The target is a bacterial gamma-glutamylcyclotransferase: MEDNLAEQVTIFFYGLFMDPEALEAKGLRPSRSRQAYVERFALILGARATLRPGGEGRVYGTIMRLTHAEVDQLYSEPSVAAYRPEPVLARLTDGTAELALCFNLPVAPQGPIGNPEYAAALQAVARKIGLPDEYIAEISR

The starting binder is a nanobody: QLQLVESGGGLVQAGGSMRLSCAASRNTYDFVMGWHRQAPGKQRELVAKIVIDVTDYADSVKGRFTISRDNTKNTVYLQMNSLKVEDTAVYYCAARDLLEPPEYWGQGTQVTVSS

The site spans two helices of the target, one carrying E21, A22, A25 and K26, the other running from E117 to K128, along with loop residues such as D19, A47, R48 and N115. It offers small hydrophobic side chains interspersed with charges. The nanobody's CDR1 lies against the first helix, CDR2 against the second, and CDR3 between the second helix and the loops. Numbering is sequential along each chain and follows no antibody scheme. All structures and binding effects described here are computed predictions, with no experiment behind them.

## Mutant 1: CDR1 and CDR2

The combination Y29->D, D30->W, I52->V and D53->Y is inferior to the starting design by the score. Binder Y29 hydrogen-bonds to target D19 and rests against D19, E21 and A22, whereas the short aspartate only grazes the helix. W30 trades a salt bridge to target K26 for packing, and V52 lets go of target A124 and V125. Y53 gains hydrogen bonds to target D19 and K128, apparently too little compensation.

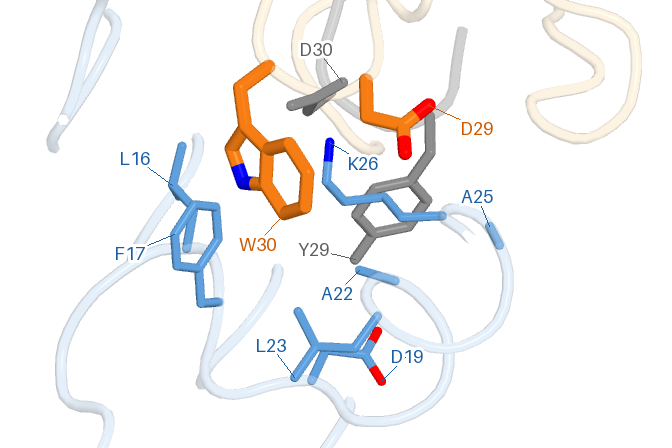
Y29->D and D30->W near target L16, F17, D19, A22 and K26, with old side chains gray, new ones orange and target residues blue. Only one of the repeated predictions is pictured each time, with dashes for its possible hydrogen bonds; some don't hold up in repeat predictions, and the text doesn't count them.

## Mutant 2: positions 27, 49 and 53

With N27->Y, K49->R and D53->V, the design is inferior to the start by the score. Y27 extends its packing from target A25 to K26, but R49, although still positive, drops the salt bridge to target E117. Binder D30 also loses its bridge to K26, so the added packing may come at the expense of charge pairing.

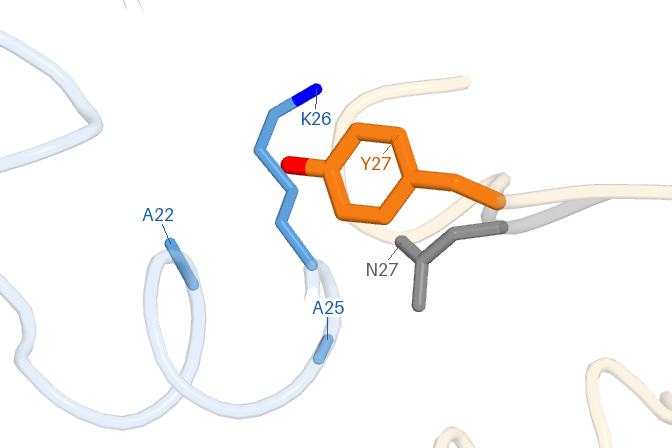
N27->Y beside target A22, A25 and K26, with the old binder superposed on the new pose.

## Mutant 3: positions 29 and 54

Pairing Y29->K with V54->F gives a mutant far inferior to the start by the score. It cannot be placed reliably on the target. Lysine removes the ring that lies over target D19, and phenylalanine may be too bulky against target A120, but both explanations are inferences.

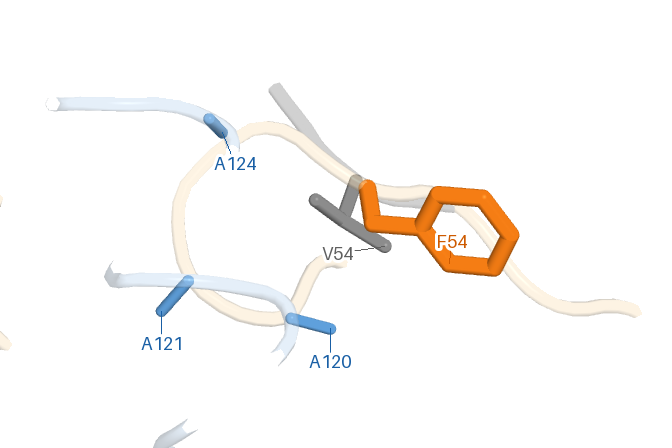
V54->F beside target A120, A121 and A124, with the mutant superposed on the earlier pose.

## Mutant 4: positions 30 and 99

D30->E and L99->F together are far superior to the start by the score, and this becomes the running best. In CDR3, L99 contacts target A47 and N115, while F99 reaches L16, R48 and Y118. An aromatic ring plausibly suits that mix of leucine, arginine and tyrosine. E30 gives up the salt bridge to target K26, and V54 loosens from target A120. New hydrogen bonds join framework N71 to target E21 and the L98 backbone to target N115. Neither mutation can be credited alone.

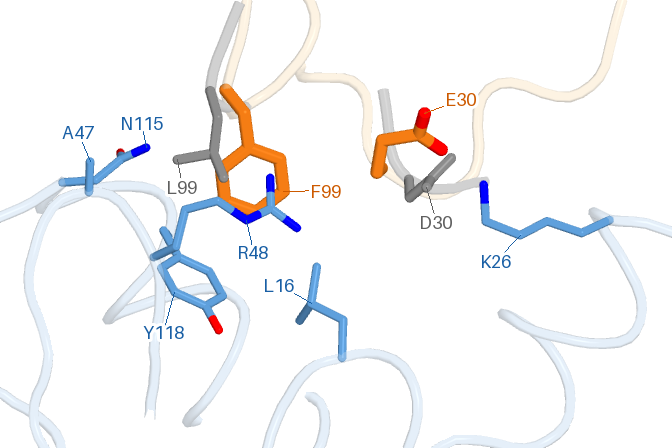
L99->F and D30->E among target L16, K26, A47, R48, N115 and Y118.

## Mutant 5: CDR1 and CDR3

Adding N27->I, V32->K, R96->N and F99->Y leaves the design far inferior to the running best by the score. No dependable binding geometry emerges. Asparagine cannot reproduce the salt bridge from R96 to target E117, and the hydroxyl of Y99 may fit poorly where phenylalanine sits.

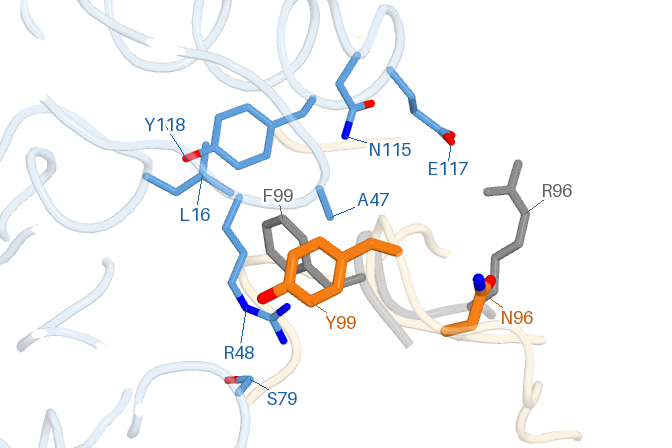
F99->Y and R96->N with target L16, R48, E117 and Y118.

## Mutant 6: all three loops

The set N27->V, Y29->V, I52->Y and F99->N is, by the score, far inferior to the running best. V29 retains only target A22, and the small, polar N99 merely brushes the surface. The hydrogen bonds from binder N71 and L98 disappear too. Y52 finds a hydrogen bond to the backbone of target L16, which seems a poor exchange for two well-seated rings.

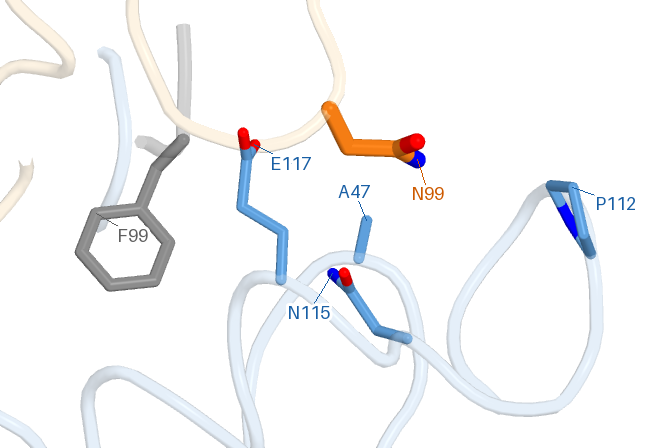
F99->N near target A47, P112, N115 and E117, with the old binder superposed on the new pose.

## Mutant 7: positions 29 and 96

Y29->H with R96->N proves far inferior to the running best by the score. The predicted placement is too uncertain to read contacts from. The original residues engage target D19 and E117, so the pair probably disturbs both sides of the site at once.

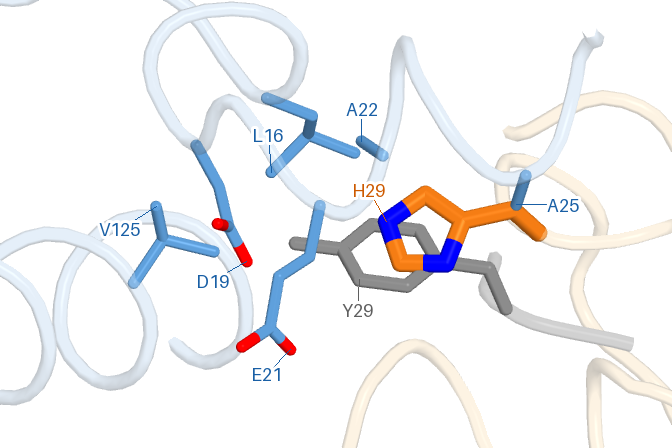
Y29->H with target L16, D19, E21, A22, A25 and V125.

## Mutant 8: CDR2 and CDR3

This mutant carries K49->Q, V51->H, R96->K and F99->K, and by the score it is far inferior to the running best. The nanobody shifts to a different pose, in which none of the four holds a steady contact. Both salt bridges to target E117 are gone, as is the packing of binder F99.

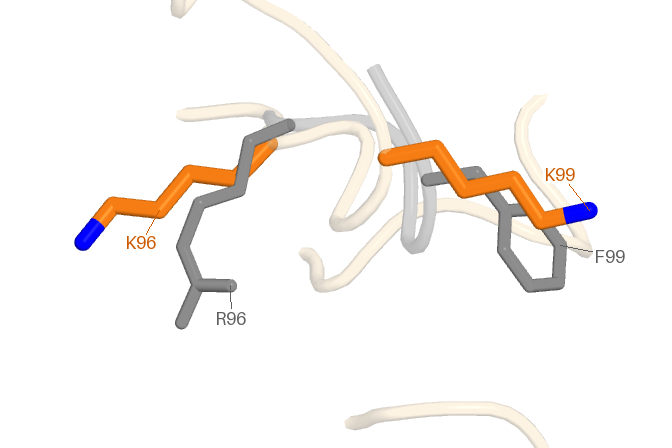
F99->K and R96->K, with the old binder superposed on the new pose and no target residue near enough to draw.

## Mutant 9: positions 31, 53, 96 and 99

F31->Y, D53->T, R96->K and F99->L yield a design far inferior to the running best by the score. Positions 31 and 53 make little or no contact either way. K96 keeps the charge yet only skims target E117, suggesting that arginine's reach and forked head matter. L99 contacts target A47 and R48 but misses L16 and Y118.

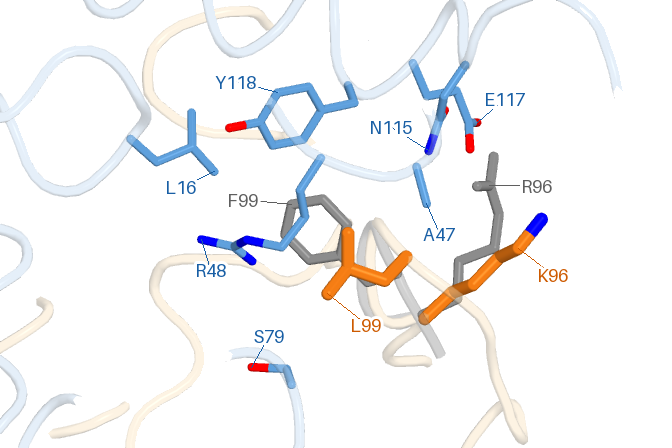
F99->L and R96->K with target L16, A47, R48, E117 and Y118.

## Mutant 10: positions 27, 29, 53 and 96

After N27->D, Y29->T, D53->N and R96->P, the score rates the design far inferior to the running best. There is no trustworthy pose to inspect. As in mutant 7, the binder loses both the Y29 ring and the R96 charge, and proline may also distort CDR3.

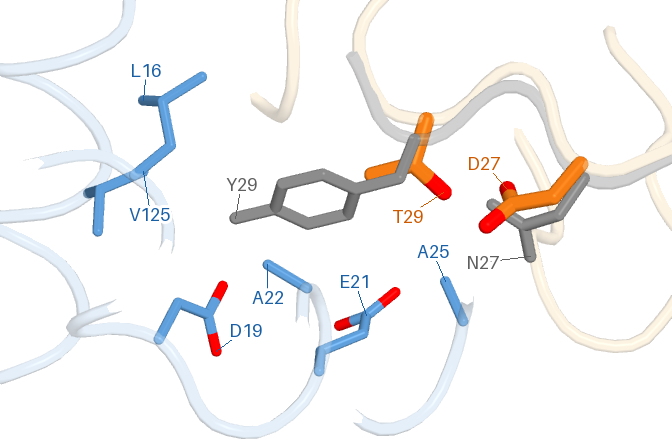
Y29->T and N27->D near target D19, E21, A22 and A25, with the mutant superposed on the earlier pose.

## Mutant 11: positions 51, 54, 97 and 99

Together, V51->I, V54->I, D97->S and F99->L are inferior to the running best by the score. The longer CDR2 side chains settle onto the target's alanines, I51 on A121 and I54 on A120 and A124. Binder D97 has already lost its starting salt bridge to target R48, and serine makes no steady contact either. E30 gains a bridge to R48, while K49 loses its bridge to target E117. L99 keeps only R48, which may outweigh the improved CDR2 packing.

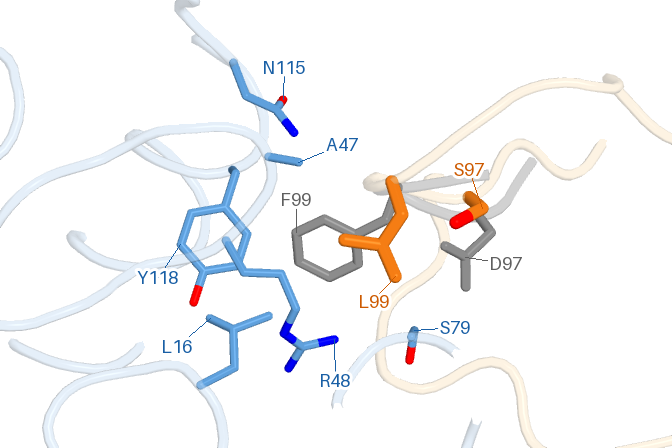
F99->L and D97->S with target L16, A47, R48 and Y118.

## Mutant 12: within CDR3

R96->K, F99->L and E100->S make the design far inferior to the running best by the score. Lysine again fails to bridge to target E117. L99 holds only target Y118, which binder L98 now releases, and S100 scarcely reaches target S79. Mutant 11 shares F99->L but keeps R96 and falls less, hinting that the lysine carries its own cost.

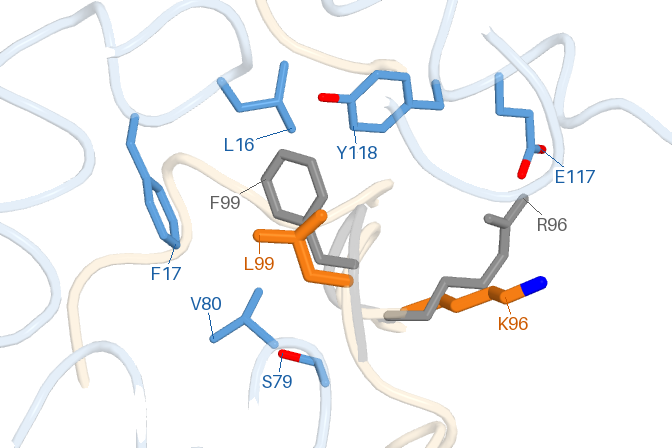
F99->L and R96->K near target L16, S79, E117 and Y118, with the old binder superposed on the new pose.

## Mutant 13: positions 27, 51, 54 and 102

With N27->S, V51->L, V54->I and P102->E, the design is superior by the score and takes over as the running best. Where the valines hardly reach the target helix, L51 lies against E117 and A121, and I54 against A120 and A124. Alanines leave room that slightly longer aliphatic side chains can fill, a likely source of the gain. S27 stays on target A25, E102 has no steady partner, and Y29 picks up target V125. The mutant advances despite losing the K49 bridge to E117 and the F99 contact with target L16.

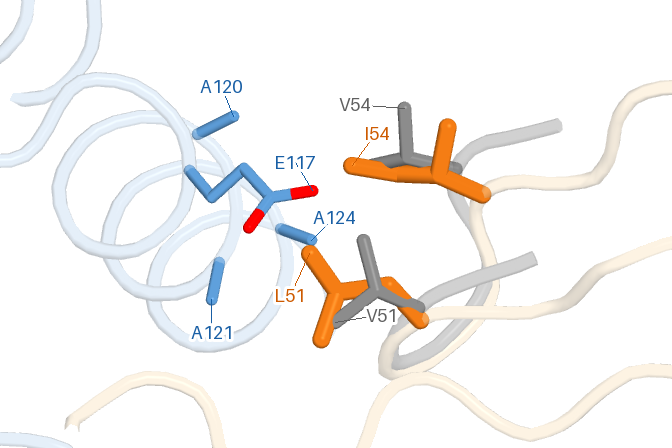
V54->I and V51->L against target E117, A120, A121 and A124.

## Mutant 14: positions 27 and 98

S27->E plus L98->Y is far inferior to the new running best by the score. E27 forms a salt bridge with target K26 but also approaches target E77, which should repel it. Y98 keeps leucine's contacts and adds target L16 and A121. Meanwhile Y29 leaves target V125 and I54 leaves target A120, so the bigger ring may be propping the interface apart.

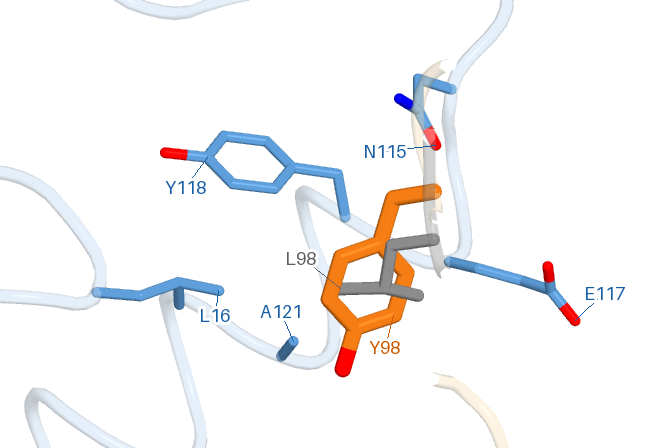
L98->Y among target L16, N115, E117, Y118 and A121.

## Mutant 15: positions 32, 53 and 98

Introducing V32->H, D53->Y and L98->Y produces a design far inferior to the running best by the score. H32 remains marginal, and Y53 gains packing with target A124 and K128. Y98 again spreads over more surface, now without the backbone hydrogen bond to target N115. L51 slips off target E117 and I54 off A120. That repeated loss at A120 points to crowding by Y98, though it is never tested alone.

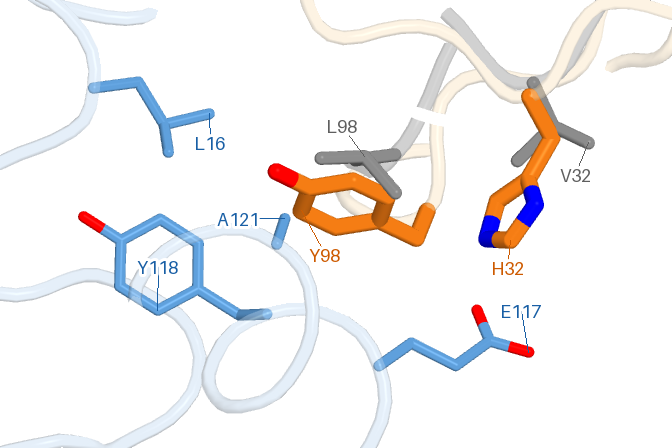
L98->Y and V32->H with target L16, E117, Y118 and A121.

## Mutant 16: positions 56, 97 and 101

D56->E, D97->S and P101->A give a mutant superior by the score, and all three pass into the running best. None has a steady target contact before or after, so direct contacts do not explain the result. Elsewhere, E30 gains a salt bridge to target R48, and framework N74 hydrogen-bonds to the backbone of target A25. The same bridge accompanies D97->S in mutant 11, so removing that carboxylate may free R48 for E30.

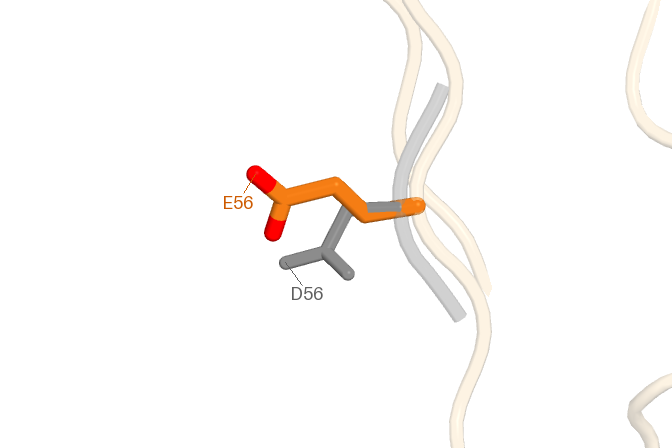
D56->E, with no target residue near enough to draw.

## Mutant 17: positions 27 and 51

The pair S27->N and L51->I is inferior to the running best by the score. S27 by now touches both A25 and K26 of the target, whereas asparagine touches only A25, and the hydrogen bond from binder N74 is lost. I51 keeps target A121 but not E117, perhaps because isoleucine branches closer to the backbone.

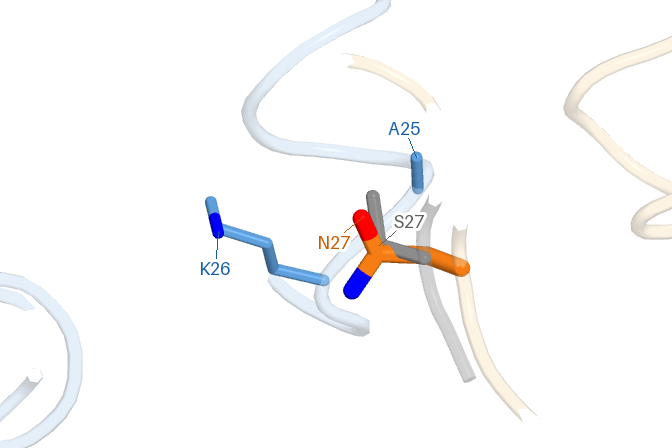
S27->N beside target A25 and K26.

## What the target asks of a binder

The best design overall is mutant 16, which also inherits the mutations of mutants 4 and 13. It is far superior to the start by the score, and its interface is predicted with confidence.

Its sequence is: QLQLVESGGGLVQAGGSMRLSCAASRSTYEFVMGWHRQAPGKQRELVAKILIDITEYADSVKGRFTISRDNTKNTVYLQMNSLKVEDTAVYYCAARSLFEAEEYWGQGTQVTVSS

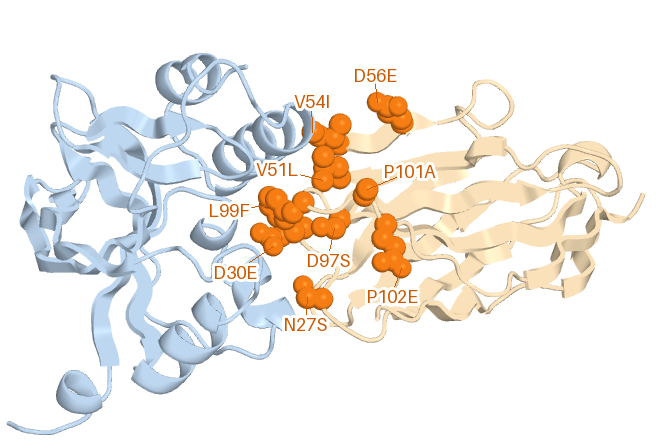
The whole final complex, with the target pale blue, the binder pale orange and side chains that differ from the start as orange spheres.

Because mutations always come in groups, the preferences at single positions are inferred. The predictions favor three binder anchors: tyrosine at 29 to hydrogen-bond to target D19 and cover the adjoining helix, arginine at 96 to pair with target E117, and phenylalanine at 99 against target A47, R48, S79 and Y118.

Around these, they favor medium aliphatic side chains, with L51, I52 and I54 along the target's alanine-rich helix and L98 against target E117 and Y118, its backbone bonded to N115. Polar residues complete the interface: a small serine at 27, glutamate at 30 paired with target R48, and framework N71 and N74 bonded to target E21 and the A25 backbone.

The predictions disfavor every mutant that replaces an anchor, even those with lysine for R96. They also argue against tyrosine at 98 and an acid at 27, near target E77. Extra contacts from a bulky side chain do not appear to pay when they come with the loss of established ones.